# Redesigning a minibinder for a bacterial nucleotidyl transferase domain protein

The target was a bacterial polymerase nucleotidyl transferase domain-containing protein.

Target sequence: MRKKSRAEPVTLEKESVKNLLRTLMPELRRIYRVRSLALFGSVVRGEARARSDIDLLVEFEDADFPVSLLEFISLRNFLSDKLGRRVDLVEKQTLRPTLRERILREAESI

Starting binder sequence: MEEKVKELLLEVARVLITALERVDEAVVESTASKVGQDVEFWKEQSPRLADFARELKAIVFFGDRTVGRDDRGYRDALEKAKSFLRRLERA

The predicted pose of the binder on its target:
Amino acid sequence: MRKKSRAEPVTLEKESVKNLLRTLMPELRRIYRVRSLALFGSVVRGEARARSDIDLLVEFEDADFPVSLLEFISLRNFLSDKLGRRVDLVEKQTLRPTLRERILREAESI
Amino acid sequence: MEEKVKELLLEVARVLITALERVDEAVVESTASKVGQDVEFWKEQSPRLADFARELKAIVFFGDRTVGRDDRGYRDALEKAKSFLRRLERA
């Protein structure tokens, strides 16, 4: 699998990240079956450092066929390429309830 | 097909290693869920890599059971994942 060239790194500030992700949302919905996307972790908390990853919580549309591992990794790589930063992608529907609740307390919707 | 399977297994291993190093329970759990969903398909797509796929599944599931709960256990999972990555790179 050939890696795509990355864009220039987005500023690790939550509004900058959210703004860029908003421009991507139509493509994420159409191609990757994304229902919703939220930012969490150090960027949201204002604790990001130069090498921090961007933490994203994703929910996919309900469908007869779940999103495959290949599709999930492809989405993670697409987001990383567009943001120019490493992305940690977490699926809301598969999280244990207590972990999901902890993340949702700080998560900010795109 | 075999090249695609190898690259996917390598990428999962790298994601797992980073997540374990950071004690990132959520990433490990999402990874384990997707690996558990798909591993039989990968074994069928590449018989040569089937043992690697089976081993990766075992490592990621052990990591998921231990990360954030069992310091020695998740460190063992991390070492297994690193050894796995080195061996798969040579395969």
């Amino acid at each position: 699998m050939r890696k795509k060239s990355r864009a220039e790194p987005v500023t690790l500030e939550k509004e900058s990240v959210k703004n860029l992700l908003r421009t991507l949302m139509p493509e994420l919905r159409r191609i990757y079956r994304v229902r919703s996307l939220a930012l969490f972790g150090s960027v949201v908390r204002g604790e990001a450092r130069a090498r921090s990853d961007i933490d994203l919580l994703v929910e996919f549309e309900d469908a007869d066929f779940p999103v495959s591992l290949l599709e999930f990794i492809s989405l993670r790589n697409f987001l990383s390429d567009k943001l120019g930063r490493r992305v940690d992608l977490v699926e809301k529907q598969t999280l244990r309830p207590t972990l999901r609740e902890r993340i949702l307390r700080e998560a900010e919707s795109i | 097909m075999e090249e695609k399977v190898k690259e996917l297994l390598l990428e999962v291993a790298r994601v797992l290693i980073t997540a374990l190093e950071r004690v990132d329970e959520a990433v490990v759990e999402s990874t384990a869920s997707k690996v558990g969903q798909d591993v039989e398909f990968w074994k069928e797509q590449s018989p040569r890599l089937a043992d690697f796929a089976r081993e990766l599944k075992a490592i990621v599931f052990f990591g998921d059971r231990t990360v954030g709960r069992d310091d020695r256990g998740y460190r063992d999972a991390l070492e297994k994942a690193k050894s796995f990555l080195r061996r798969l790179e040579r395969a």

All structures and binding effects described here were computed, and none has been checked by experiment.

## Candidate 1: A26W/E29R/D64N

On the binder's second helix, Ala26 rested against target Val90, while Glu29 touched target Leu95 and Arg96. Both Glu29 and the third helix's Asp64 formed salt bridges with that arginine. The candidate was predicted to bind worse than the starting design, which remained the reference, the design to build on and beat.

The binder docked differently, with Trp26 against target Arg76, Arg86 and Val87, and Arg29 paired with target Asp53. Added bulk and the loss of two acidic partners for Arg96 may both have disfavored the original placement.

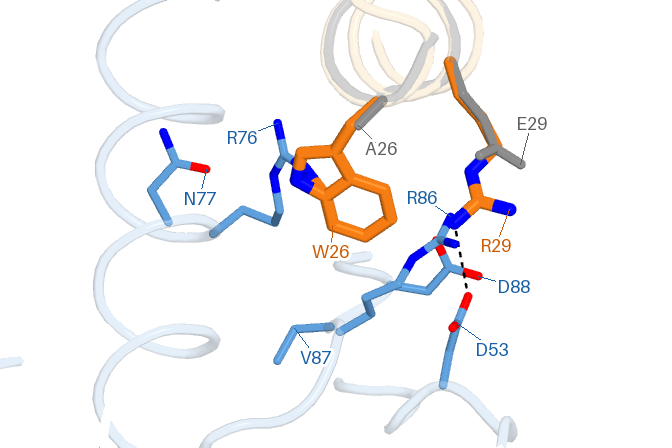
A26W/E29R near target Asp53, Arg76 and Arg86, with the old binder laid onto the new pose (old side chains gray, new ones orange, target residues blue). Here and below, any dashes link polar atoms that lie close in one sampled model; the text follows the consensus of the predictions, so the two can differ.

## Candidate 2: E25T/D64K

Binder Glu25, on the second helix, leaned on target Leu99, and Asp64 paired with target Arg96. Replacing them was computed to be unfavorable.

Thr25 only grazed the target, and Lys64 found no lasting partner. Shortening one side chain and reversing the other's charge probably loosened the hold around Arg96.

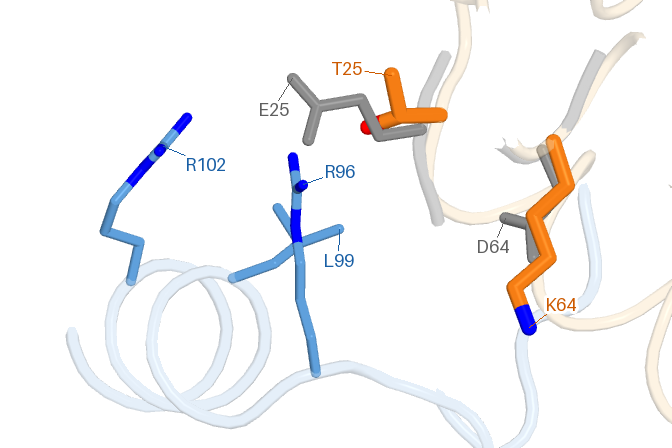
E25T/D64K beside target Arg96, Leu99 and Arg102.

## Candidate 3: E7N/E11I

In the binder's first helix, Glu7 had no stable contact, whereas Glu11 touched target Ile73, formed a salt bridge with Arg76 and hydrogen-bonded to Asn77. This candidate scored far below the reference.

No reliable complex emerged. Isoleucine cannot make Glu11's polar interactions, a plausible cause, although the two mutations were not separated.

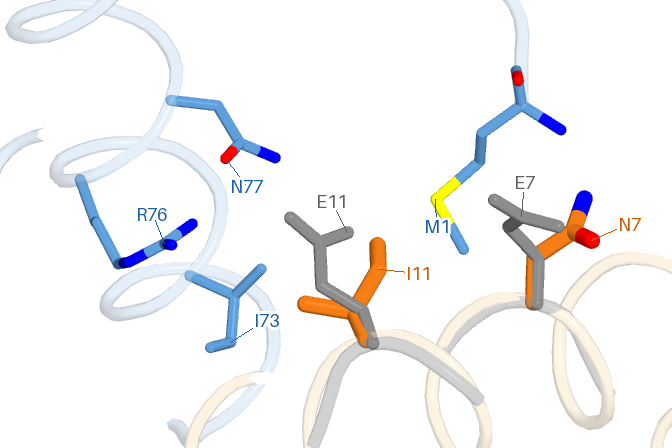
E7N/E11I laid onto the earlier design's pose, with target Ile73, Arg76 and Asn77.

## Candidate 4: V15W/Q37F/R69D

Binder Val15, in the first helix, touched target Arg76. Gln37, in the second, touched target Pro66 and hydrogen-bonded to the Val67 backbone, while the binder's loop residue Arg69 sat near the like-charged target Arg96. The mutations were predicted to impair binding.

Trp15 additionally reached target Phe72, but Phe37 could not keep the hydrogen bond, and binder Asp64 lost its salt bridge. Those polar losses may have outweighed the extra packing.

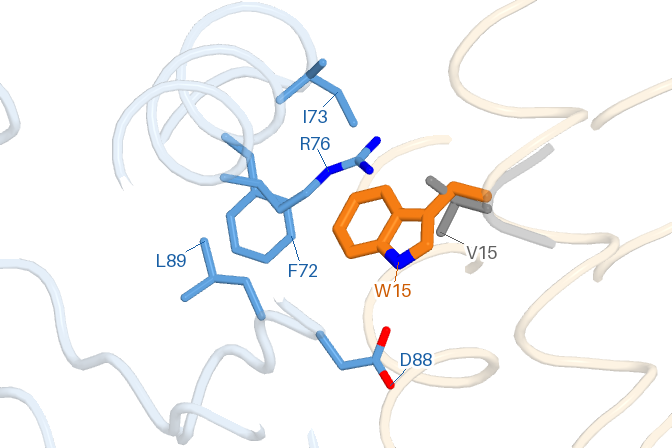
V15W among target Phe72, Ile73 and Arg76.

## Candidate 5: D24N/E29D

Asp24, in the loop between the binder's first two helices, faced two other acids, target Asp55 and Asp88. Binder Glu29 engaged target Leu95 and Arg96. The pair was predicted to improve binding, and this became the reference.

Asn24 hydrogen-bonded to Asp88, while Asp29 kept a hydrogen bond to the Arg96 backbone and touched target Leu95 and Leu99. Swapping a repelled acid for a neutral hydrogen-bond donor likely helped, though Asp29 may have contributed.

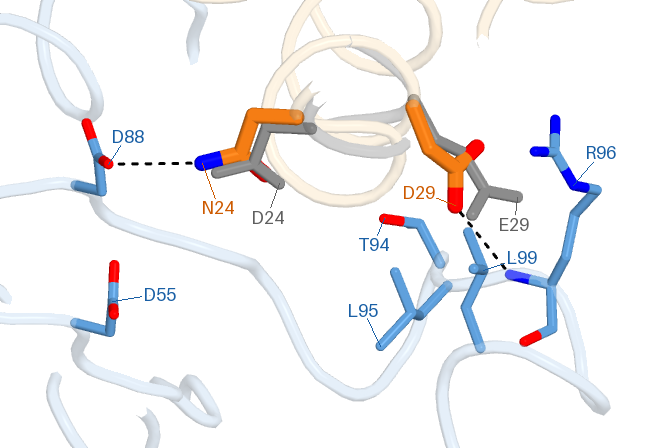
D24N/E29D with target Asp55, Asp88, Leu95 and Arg96.

## Candidate 6: E25M/V35A

Binder Glu25 now lay against target Leu99 and paired with Arg102. Farther along the second helix, Val35 just brushed target Leu69. The candidate was predicted to bind much worse.

Met25 lost the salt bridge and scarcely reached Leu99, and binder Asp29 and Gln37 also shed contacts. The spread of these losses suggested that the whole helix sat less snugly.

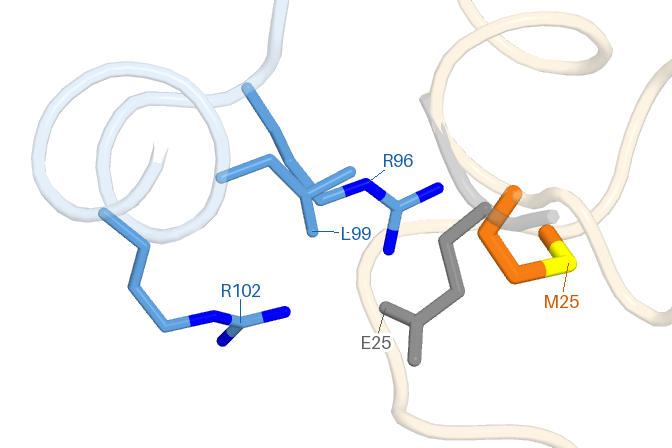
E25M near target Arg96, Leu99 and Arg102.

## Candidate 7: L8I/E11R

On the binder's first helix, Leu8 covered target Leu69 and Leu70, and Glu11 engaged target Ile73, Arg76 and Asn77. These mutations were computed to be strongly unfavorable.

Ile8 retained only Leu70, and Arg11 only Ile73. Placing a positive charge where an acid had paired with Arg76 probably compounded the thinner hydrophobic packing.

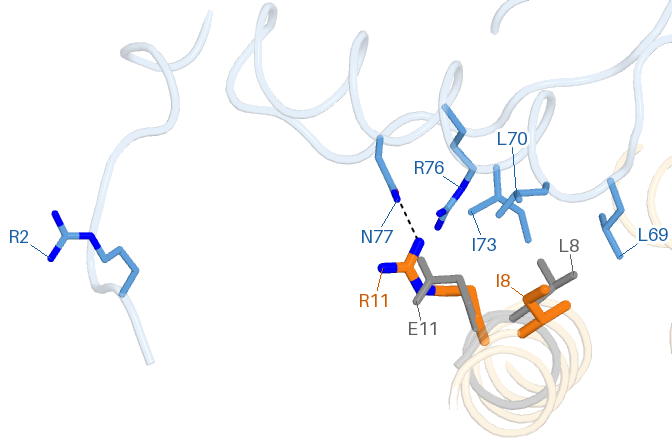
L8I/E11R facing target Leu69, Leu70, Ile73 and Arg76.

## Candidate 8: S30T/A58E

Ser30, in the binder's second helix, touched target Phe72 and hydrogen-bonded to the Glu91 backbone. Ala58, in the third, had no regular partner. The candidate scored above the reference and replaced it.

Thr30 kept serine's interactions and added packing against target Val90 and Glu91, while Glu58 made no steady contact. Threonine's extra methyl group seemed to fill a small gap, although its effect was not tested alone.

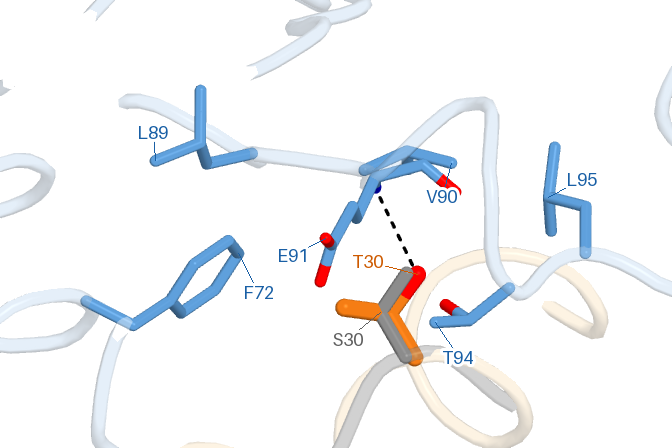
S30T beside target Phe72, Val90 and Glu91.

## Candidate 9: V15K/D29N/K34N

Binder Val15 grazed target Arg76, and Asp29 now had a salt bridge to target Arg96. Lys34, on the second helix, lay across target Leu69 and Phe72, bonding to Glu91 and the Val67 backbone. The combination was predicted to diminish binding.

Lys15 paired with target Asp88 but sat close to the positive Arg76. Both asparagines gave up salt bridges, and neither Asn34 nor binder Gln37 bonded to Val67. The new charge pair apparently did not cover these costs.

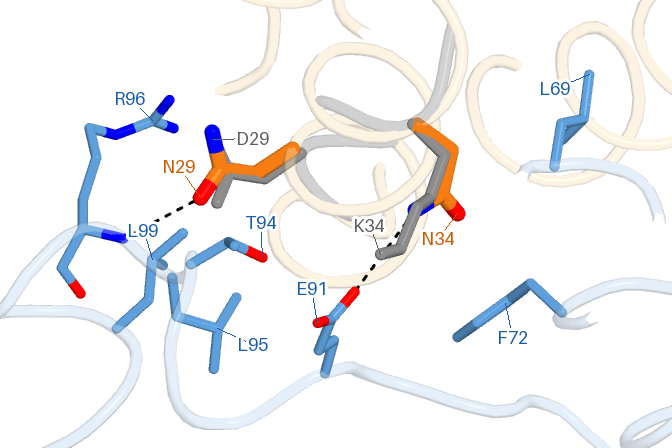
D29N/K34N with target Leu69, Phe72, Glu91 and Arg96.

## Candidate 10: T30L/V35L

Binder Thr30 nestled among target Phe72, Val90 and Glu91, while Val35 lightly touched target Leu69. With leucine at both positions, the design scored far below the reference.

The binder could not be placed with confidence. Leucine is larger than threonine and lacks its hydroxyl, so a poor fit at position 30 was a reasonable suspect.

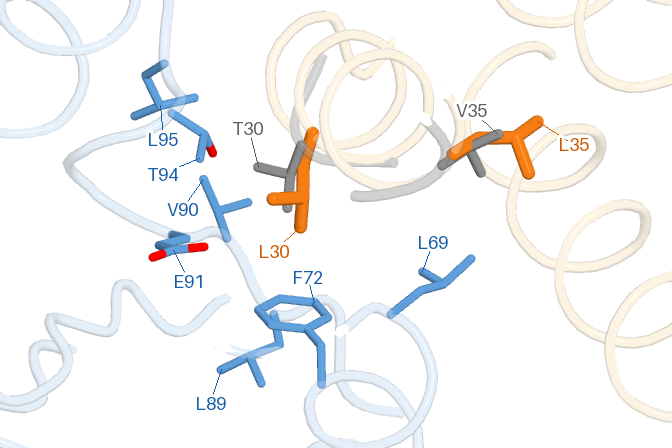
T30L/V35L with target Leu69, Phe72, Val90 and Glu91.

## Candidate 11: E11A/D29L/W42D

Binder Glu11 and Asp29 formed salt bridges with target Arg76 and Arg96, respectively, and Trp42, late in the second helix, skimmed target Leu69 and Leu70. The candidate was predicted to bind worse.

Leu29 packed along target Thr94, Leu95 and Arg96, but both salt bridges disappeared, Ala11 hardly reached target Ile73, and binder Gln37 lost its contacts. Asp42 found no partner, perhaps because an acid suited the leucine patch poorly. No single mutation could be blamed.

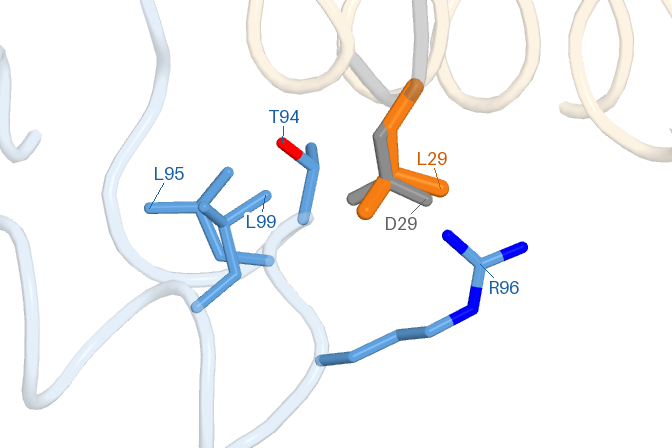
D29L near target Thr94, Leu95 and Arg96.

## Candidate 12: V15I/R22E/K34F

In the binder's first helix, Val15 made marginal contact with target Arg76, and Arg22 sat near the similarly charged target Arg86. Binder Lys34 still spanned target Leu69 and Phe72 and paired with Glu91. The mutations were predicted to boost binding and were carried forward.

Ile15 packed against target Ile73 and Arg76. Glu22 paired with Arg86, although target Asp53 and Asp88 were close. Phe34 contacted target Val67, Ser68, Leu69, Phe72 and Glu91, suggesting that a ring's broad packing could stand in for lysine's polar bonds. Any of the three may have helped.

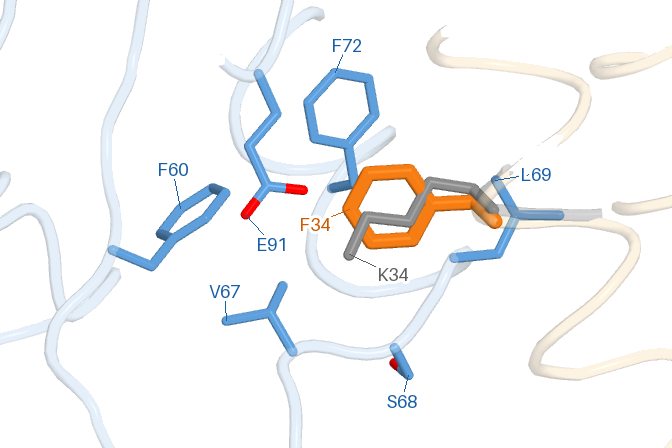
K34F among target Val67, Ser68, Leu69, Phe72 and Glu91.

## Candidate 13: D38V/R69K

Asp38, on the binder's second helix, touched target Ser68 and Leu69 and hydrogen-bonded to the latter's backbone. Binder Arg69 remained near target Arg96. The changes were predicted to impair binding severely.

The binder shifted to another pose, with Val38 on target Thr94 and Lys69 disengaged. Aspartate can cap an exposed backbone amide at the start of a helix, so valine may have removed a positioning anchor.

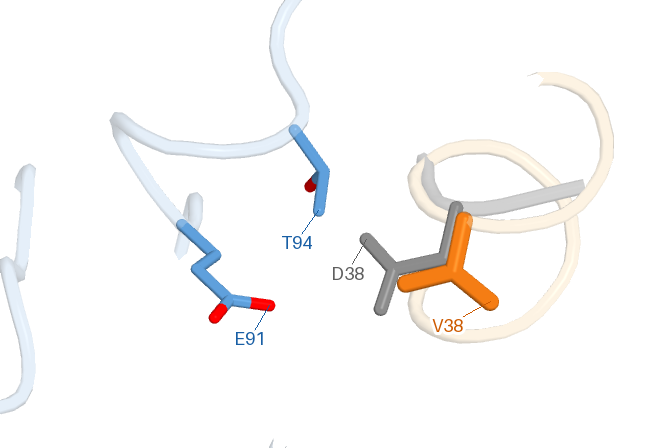
D38V near target Glu91 and Thr94, with the old binder laid onto the new pose.

## Candidate 14: T30W/D64Q

Binder Thr30 touched target Phe72 and Val90 and hydrogen-bonded to Thr94 and the Glu91 backbone. Binder Asp64 held target Arg96. This pair of mutations was computed to be highly unfavorable.

There was no trustworthy pose to inspect. Tryptophan was probably too bulky for threonine's site, and neutral glutamine could not preserve the salt bridge.

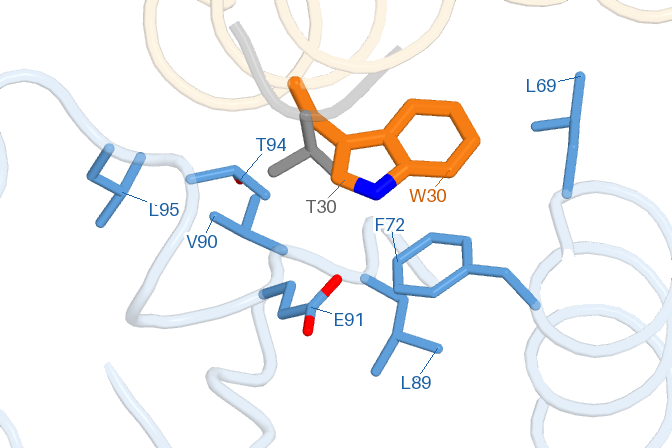
T30W with target Phe72, Val90, Glu91 and Thr94.

## Candidate 15: E11D/E22V

Binder Glu11 touched target Ile73 and hydrogen-bonded to Asn77, while binder Glu22 paired with target Arg86. The candidate scored below the reference.

Asp11 kept Ile73 but lost Asn77, and Val22 made no lasting contact. Position 11 may have needed glutamate's reach as well as its charge, though losing the Arg86 salt bridge could also explain the result.

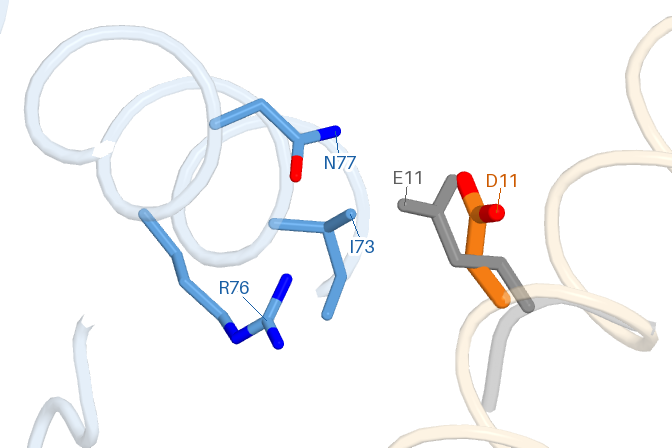
E11D facing target Ile73, Arg76 and Asn77.

## Candidate 16: A26M/V27Y

Binder Ala26 and Val27 rested on a target strand, at Val90 and Asp88 respectively. Enlarging both was predicted to diminish binding sharply.

Met26 additionally reached target Phe40, Leu99 and Ile103, and Tyr27 hydrogen-bonded to target Arg76. Elsewhere, binder Leu8 lost target Leu70 and binder Thr30 lost target Thr94. The contacts did not readily explain so large a drop, though crowding was possible.

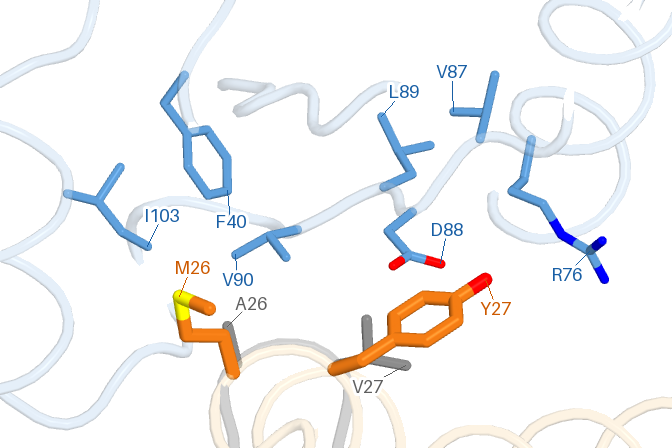
A26M/V27Y among target Phe40, Arg76, Asp88, Val90 and Ile103.

## Candidate 17: T18K/T30P

Thr18, on the binder's first helix, only brushed target Arg86, whereas binder Thr30 was hydrogen-bonded to target Glu91 and Thr94. The candidate was predicted to bind far worse.

Its placement on the target was uncertain. Proline lacks a hydroxyl and tends to disrupt helices, so it may have disturbed both the local bonds and the helix presenting them.

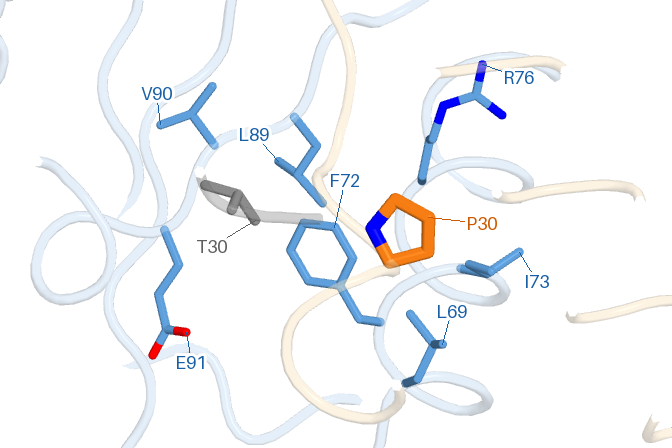
T30P laid onto the earlier design's pose, with target Phe72, Val90 and Glu91.

## Candidate 18: D29L/W42L

Binder Asp29 touched target Leu95 and held Arg96 through a salt bridge and a hydrogen bond. Binder Trp42 lay against target Leu69. The mutations were computed to be favorable, giving a new reference.

Leu29 packed against Leu95 and Arg96, and Leu42 only skimmed Leu69. Binder Leu8 and Val12 gained contact with target Ile73 as binder Ile15 lost it, so subtle repacking may have helped. D29L had also appeared in candidate 11, which suggested that its companions mattered to the outcome.

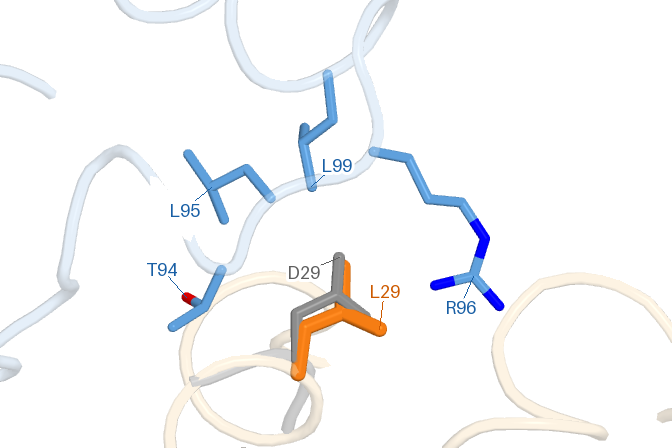
D29L alongside target Leu95, Arg96 and Leu99.

## Candidate 19: L29E/S33H

On the binder's second helix, Leu29 contacted target Leu95 and Arg96, and Ser33 touched target Thr94. The candidate scored about level with the reference, which was kept.

His33 still touched Thr94. Glu29 gained a salt bridge and a hydrogen bond to Arg96, but binder Asp64 lost its own, so the exchange may simply have canceled out.

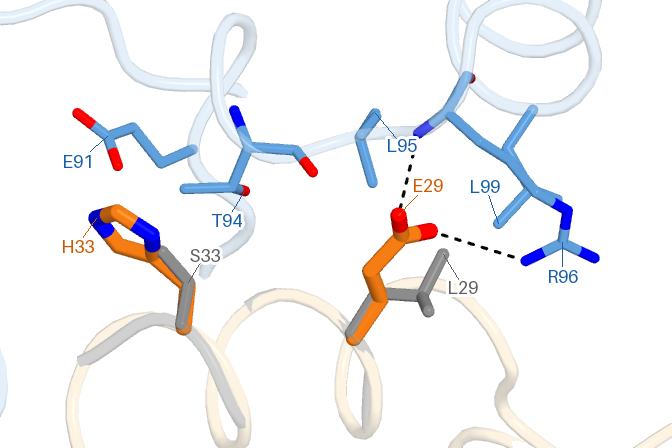
L29E/S33H near target Thr94, Leu95 and Arg96.

## The resulting design

Candidate 18 was the best overall and was predicted to bind far better than the starting design. It carried V15I/R22E/D24N/E29L/S30T/K34F/W42L/A58E.

Final binder sequence: MEEKVKELLLEVARILITALEEVNEAVVLTTASFVGQDVEFLKEQSPRLADFARELKEIVFFGDRTVGRDDRGYRDALEKAKSFLRRLERA

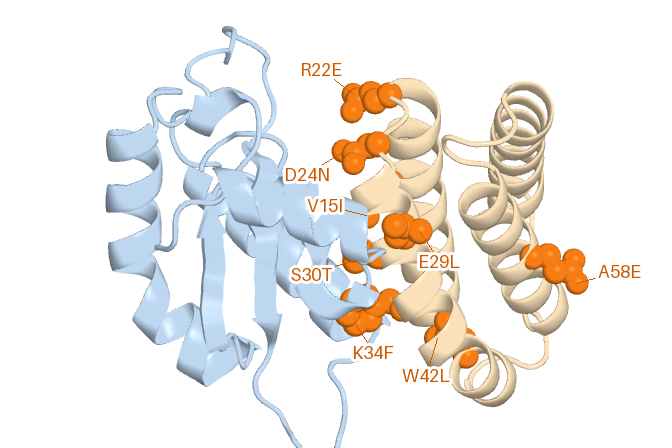
The whole final complex, with the target pale blue, the binder pale orange and side chains that differ from the start as orange spheres.

## What this target wants from a binder

Because mutations came in groups, these preferences are inferences. The binder's second helix carried much of the modeled interface. There, the predictions favored small side chains at 26 and 27, threonine at 30 for close packing and hydrogen bonding, and phenylalanine at 34 against target Leu69 and Phe72. They also favored keeping Gln37 and Asp38 to bond with the target backbone. Position 29 accepted either an acid or leucine.

On the first helix, the predictions favored aliphatic residues at 8, 12 and 15 along the target helix bearing Leu69, Ile73 and Arg76, with glutamate at 11 and 22. In the following loop, neutral Asn24 suited target Asp88, while binder Glu25 and Asp64 supplied acids around target Arg96.

The predictions disfavored bulk at 26, large residues or proline at 30, and combinations that removed the acid at 11, 25, 38 or 64.